Reshaping a minibinder against a putative gamma-glutamylcyclotransferase

The starting design was a 92-residue minibinder facing a putative gamma-glutamylcyclotransferase from Methanocella sp. CWC-04. All structures and changes in binding described here were predicted, not measured.

Target sequence: MEILNTNSNFLSPVMEKSYNLFSYGTLMEEACVKEVIGRVPEMKPALVEGFHRFFDTDIGYYSARMETGVSIEGVLLMGLSDNEINSLDEYEGVRYGIYERAGVKARIVENGMVVDAFIYVKGKKRFIRH

Starting binder: NEEDEEVLLVFFIVEKDEEEDIWNLYINIFSEDGDPIQIEEEFETLEEAFERIRDYIEEVEEEAKVELRPGENDPEEGRYAFELVVTYELEQ

The binder lay with its strands against the target. In the middle, its F11 and F30 met the target's I59 and I98. On one side, binder residues 70 to 83 reached the target's F55, G60, Y61 and Y62. On the other, the binder's loop from S31 to P36 ran along target residues K125 to I128. Each mutant was compared with the parent sequence, meaning the best design up to that point.

1. The F11→L mutant showed far poorer predicted binding. On the binder's first strand, F11 had rested against the target's I59, Y61 and I98; with leucine, the complex could not be modelled reliably. Leucine is hydrophobic too, so the site probably needed the ring's size or flat shape.

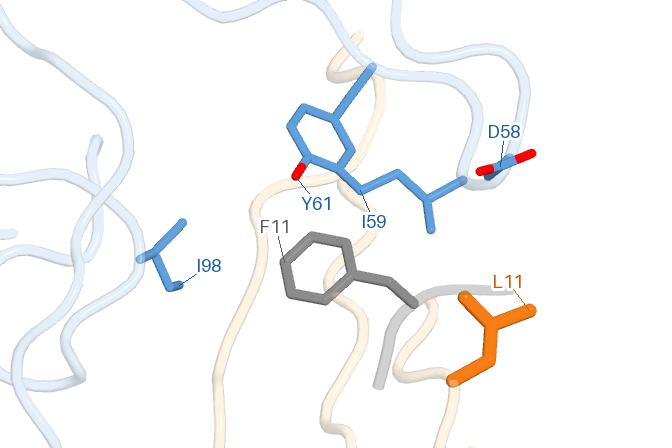
The F11→L swap near target D58, I59, Y61 and I98, with the old side chain gray, the new one orange and target residues blue. Dashes in these pictures mark polar contacts in a single prediction; the description keeps to bonds found in a majority of the models.

2. From what the model said, I13→S/F30→L/E83→D likely diminished binding severely, and no dependable pose emerged. These strand residues had covered the target's T57 and I59 (I13), touched its I59, I98 and F127 (F30), and hydrogen-bonded to its Y61 (E83). Shrinking them all may have hollowed out the interface, though no single swap could be blamed.

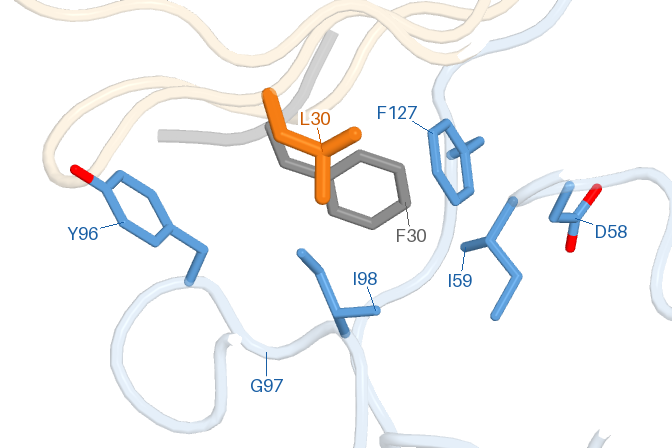
The F30→L swap among target I59, Y96, I98 and F127.

3. With E72→D/R79→K/E83→D, the binder was predicted to underperform the parent sequence. In the binder's loop, E72 had touched the target's F55, Y61 and Y62 and bonded backbone to backbone with G60; the shorter D72 reached only Y61. Binder K79 merely grazed target F55, while D83 still bonded to Y61. The binder's P70 and A81 also lost contacts. Preserving the charges was evidently not enough.

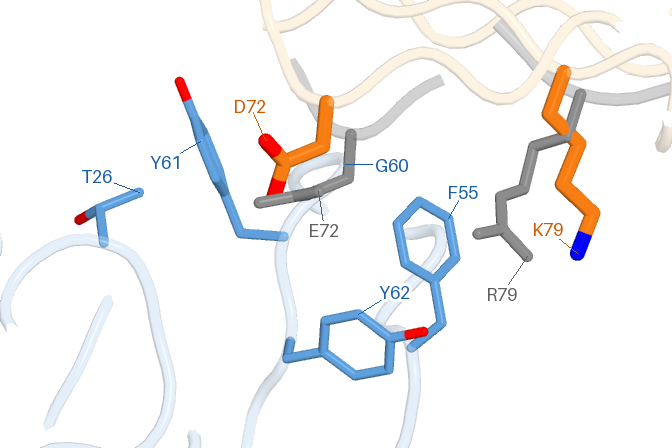
The E72→D and R79→K swaps near target F55, G60, Y61 and Y62.

4. The computed verdict on R79→A was reduced binding. Alanine on the fifth strand still touched the target's F55, but binder E72 lost that ring and E83 stopped leaning on target Y61. New contacts from binder I13 and D74 did not compensate. Arginine's long side chain may have helped organize this flank.

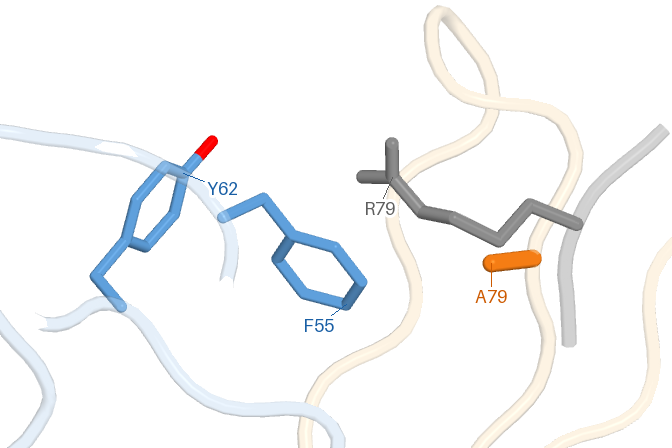
The R79→A swap beside target F55 and Y62.

5. With I37→E/T45→D/E72→Y included, the binder was expected to track the parent sequence closely. Binder position 37 only brushed the target, and 45 had no lasting contact. The new Y72 kept the target's F55 and Y62 but let go of G60 and Y61, and binder P70 lost its hydrogen bond to Y61. Perhaps the added aromatic surface offset these losses.

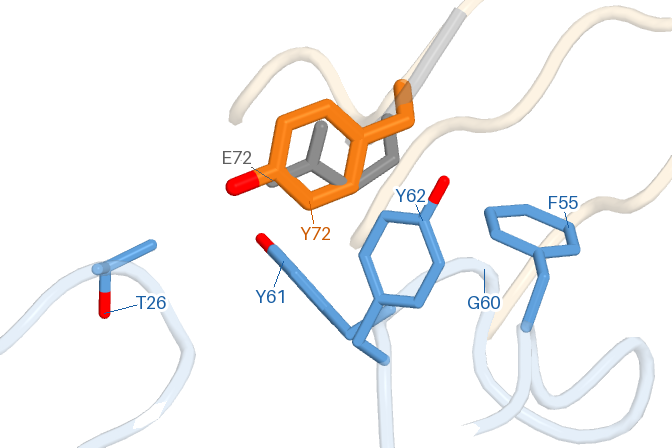
The E72→Y swap near target F55, G60, Y61 and Y62.

6. Against the target, the L9→F/N28→L/G71→Y form was predicted to perform far worse than the parent sequence, with no trustworthy pose. Binder L9 had nestled against the target's Y96 and I98, N28 had bonded to the backbone of its D58, and G71 had skimmed its G60 and Y61. Leucine cannot make that side-chain bond, and the new rings might have crowded the site, but these effects were not separated.

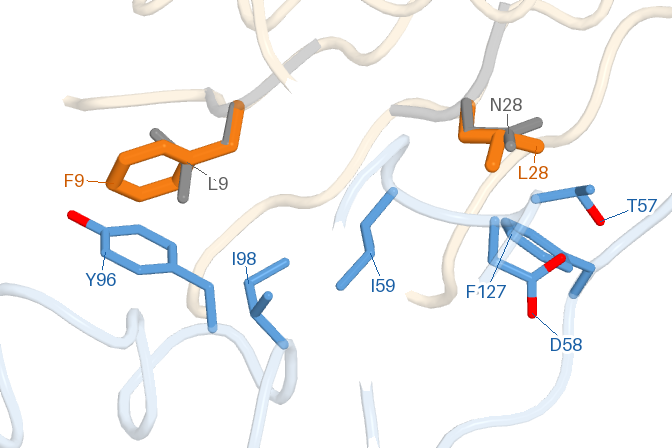
The N28→L and L9→F swaps, laid onto the earlier design's pose, near target D58, I59, Y96, I98 and F127.

7. The F11→M mutant showed much poorer computed binding and, like the leucine version, found no reliable placement. A flexible hydrophobic chain was apparently no substitute for a rigid ring against the target's I59, Y61 and I98.

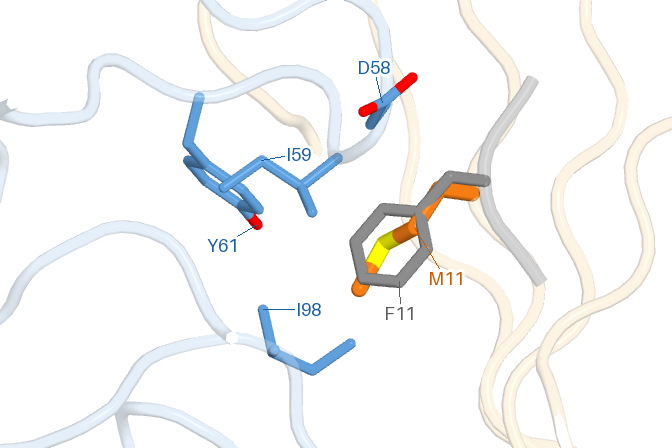
The F11→M swap near target D58, I59, Y61 and I98.

8. According to the model, E32→N/G34→F likely diminished binding. Both binder loop residues had hydrogen-bonded through their backbones to the target's K125, and neither replacement did. Binder N32 kept target Y96 but lost R95, and P36 slipped off target R126. Glycine allows turns that other residues resist, so replacing it may have bent the loop, although the shorter side chain at 32 could also have mattered.

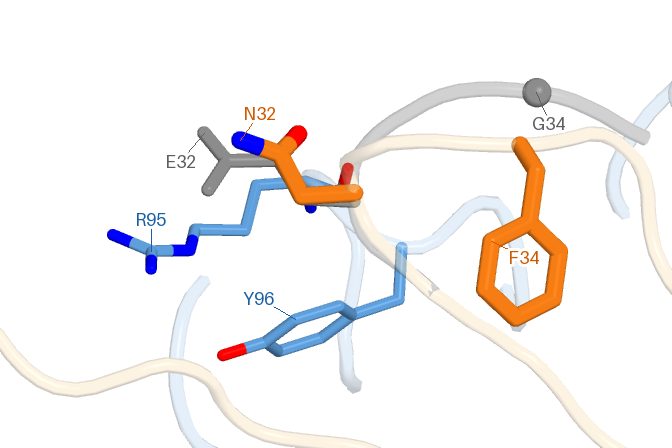
The E32→N and G34→F swaps, with target R95 and Y96.

9. Given F30→Y/E83→H, the binder was predicted to outperform the parent sequence, and both swaps were carried forward. Binder Y30 kept a ring against the target's I59, I98 and F127, while H83 both touched and hydrogen-bonded to its Y61, as glutamate had. The unchanged contacts did not explain the gain or show which swap supplied it.

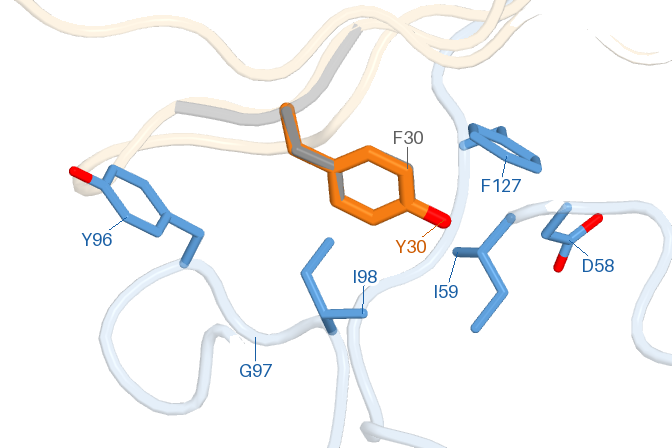
The F30→Y swap among target I59, Y96, I98 and F127.

10. The modelled verdict on L9→H was improved binding, so it joined the parent sequence. Histidine on the first strand met the same target residues as leucine, Y96 and I98. A compact, polar ring may suit the neighboring tyrosine, though the contacts alone gave no reason.

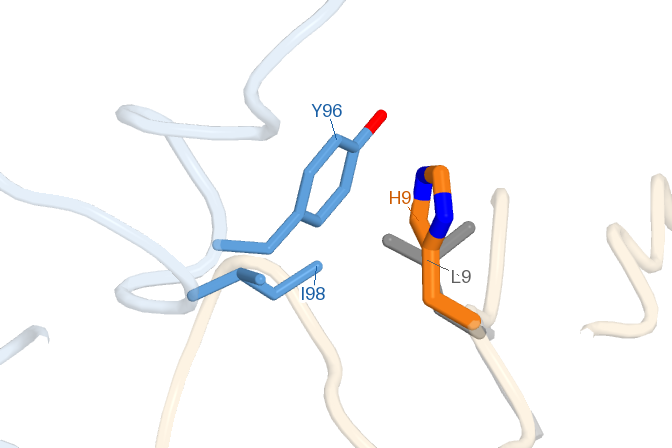
The L9→H swap beside target Y96 and I98.

11. Carrying N1→S/S31→R/E72→N, the binder was expected to stay level with the parent sequence, and the swaps were not kept. Binder position 1 stayed clear of the target, and R31 preserved the backbone bond to target K125. The neutral N72 reproduced glutamate's contacts with target F55, G60, Y61 and Y62, suggesting that a negative charge was unnecessary there.

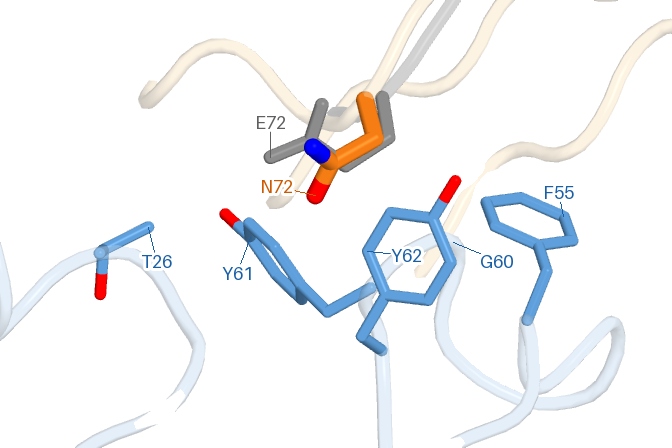
The E72→N swap near target F55, G60, Y61 and Y62.

12. The S31→G/R79→H form performed worse than the parent sequence in the predictions. Binder G31 lost the backbone bond to the target's K125, perhaps because glycine loosened the loop, while H79 still touched target F55. A new salt bridge between binder E32 and target R95 did not rescue it. Either swap could have been costly, and this was another setback involving the loss of R79.

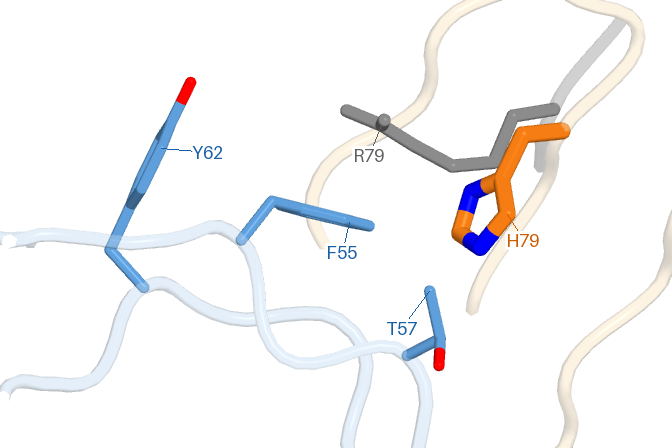
The R79→H swap near target F55, T57 and Y62.

13. The N1→S/E72→N/N73→S mutant showed better predicted binding and became the parent sequence. Binder N72 kept glutamate's contacts and added a hydrogen bond to the backbone of the target's Y62. Neither serine touched the target steadily. Since mutant 11 had N72 without this bond, S73 may have helped position the loop, although that mutant also differed at position 31.

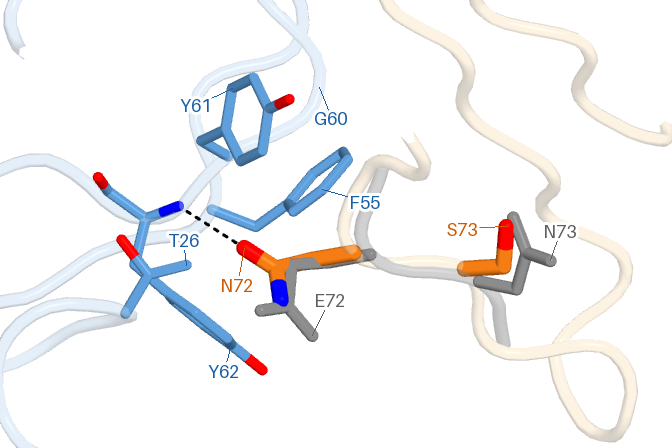
The E72→N and N73→S swaps near target F55, G60, Y61 and Y62.

14. From what the model said, E32→I/I37→V likely had little effect on binding, and neither was retained. Binder I32 still lay against the target's R95 and Y96 and kept its backbone bond to K125, but gave up the salt bridge to R95 that the parent sequence now had. Binder V37 remained peripheral, and P36 lost its backbone bond to target I128. The salt bridge thus seemed dispensable.

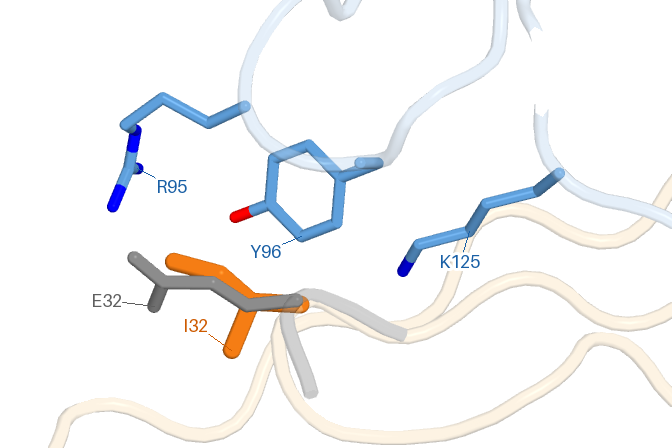
The E32→I swap near target R95, Y96 and K125.

15. With F11→R/I13→M/E32→L, the binder was predicted to fall far short of the parent sequence. Binder R11 kept only the target's Y61, and M13 moved from target T57 and I59 to F55 and G60. Binder L32 and S31 lost their bonds to target K125, and Y30 left target I59 and bonded to Y61. Putting a charge in the hydrophobic center plausibly drove this rearrangement, consistent with the other F11 mutants, though that swap was not tested alone.

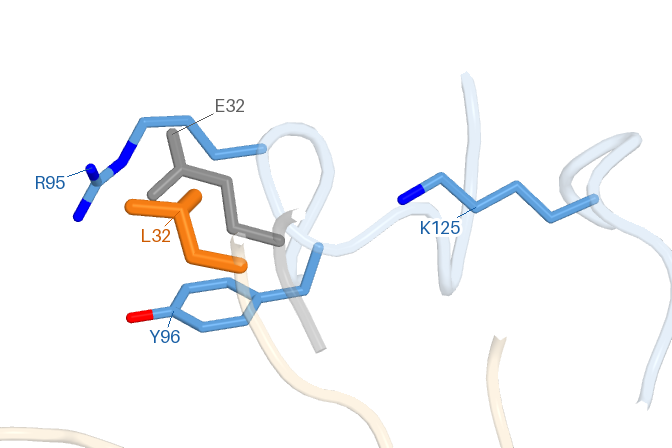
The E32→L swap near target R95, Y96 and K125.

16. The computed verdict on S31→Y/H83→Y was sharply reduced binding. Binder Y31 retained the backbone bond to the target's K125. Binder Y83 touched target Y61 but no longer hydrogen-bonded to it, and N72 lost its bond to target Y62. The lost bonds suggested that tyrosine was too bulky at 83, but a cost at 31 could not be excluded.

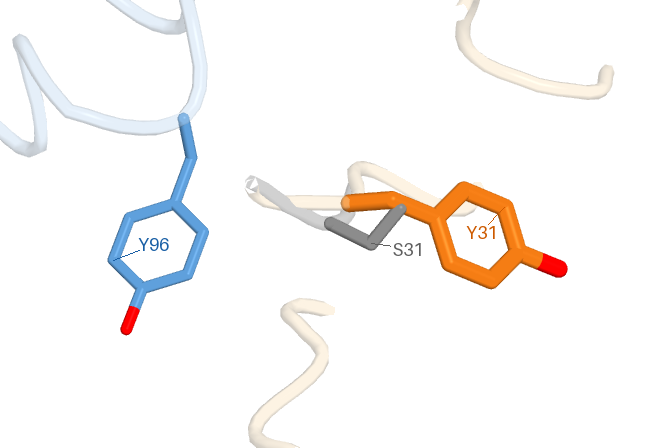
The S31→Y swap beside target Y96.

17. With P70→L in place, the binder was expected to match the parent sequence, which was left unchanged. This fourth-strand residue bonded to the target's Y61 through its backbone, and leucine did so too, which probably explained the tolerance.

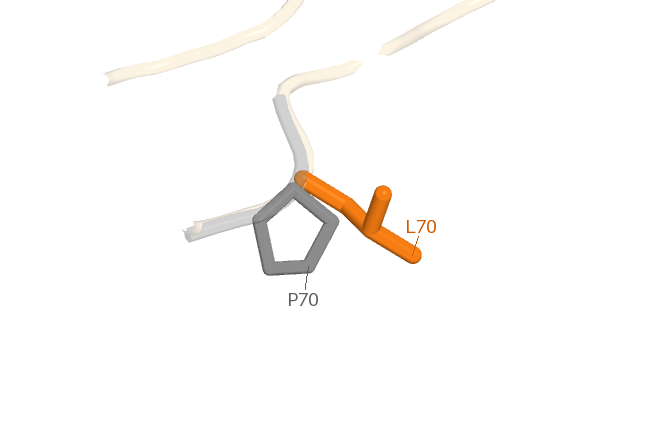
The P70→L swap, with no target residue close enough to be drawn.

The best design was mutant 13, which carried N1→S/L9→H/F30→Y/E72→N/N73→S/E83→H. It had a confidently modelled interface and was predicted to bind far better than the starting design.

Final binder: SEEDEEVLHVFFIVEKDEEEDIWNLYINIYSEDGDPIQIEEEFETLEEAFERIRDYIEEVEEEAKVELRPGNSDPEEGRYAFHLVVTYELEQ

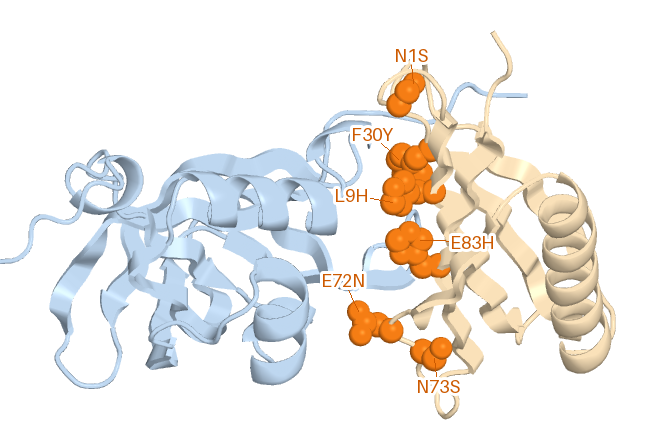
The final complex, with the target pale blue, the binder pale orange and side chains that differ from the start shown as orange spheres.

For this target, the predictions favored an aromatic center: binder F11 against the target's I59, Y61 and I98, supported by a ring at 30 and histidine at 9. Binder I13 and N28 were changed only within poorly performing combinations, so keeping them is the cautious choice. Along the target's F55 to Y62, the favored binder residues were a long arginine at 79, a modestly sized hydrogen-bonding side chain such as histidine at 83, and asparagine at 72 paired with serine at 73.

On the opposite flank, the predictions favored a binder loop that kept its backbone bonds to the target's K125, as it did with S31 and G34, while position 32 did not need a charge. Binder positions 1, 37, 45 and 70 tolerated the swaps tried. They argued most clearly against replacing F11 or trimming R79 and, less certainly, against glycine at 31, a bulky residue at 34 and the pair of tyrosines at 31 and 83.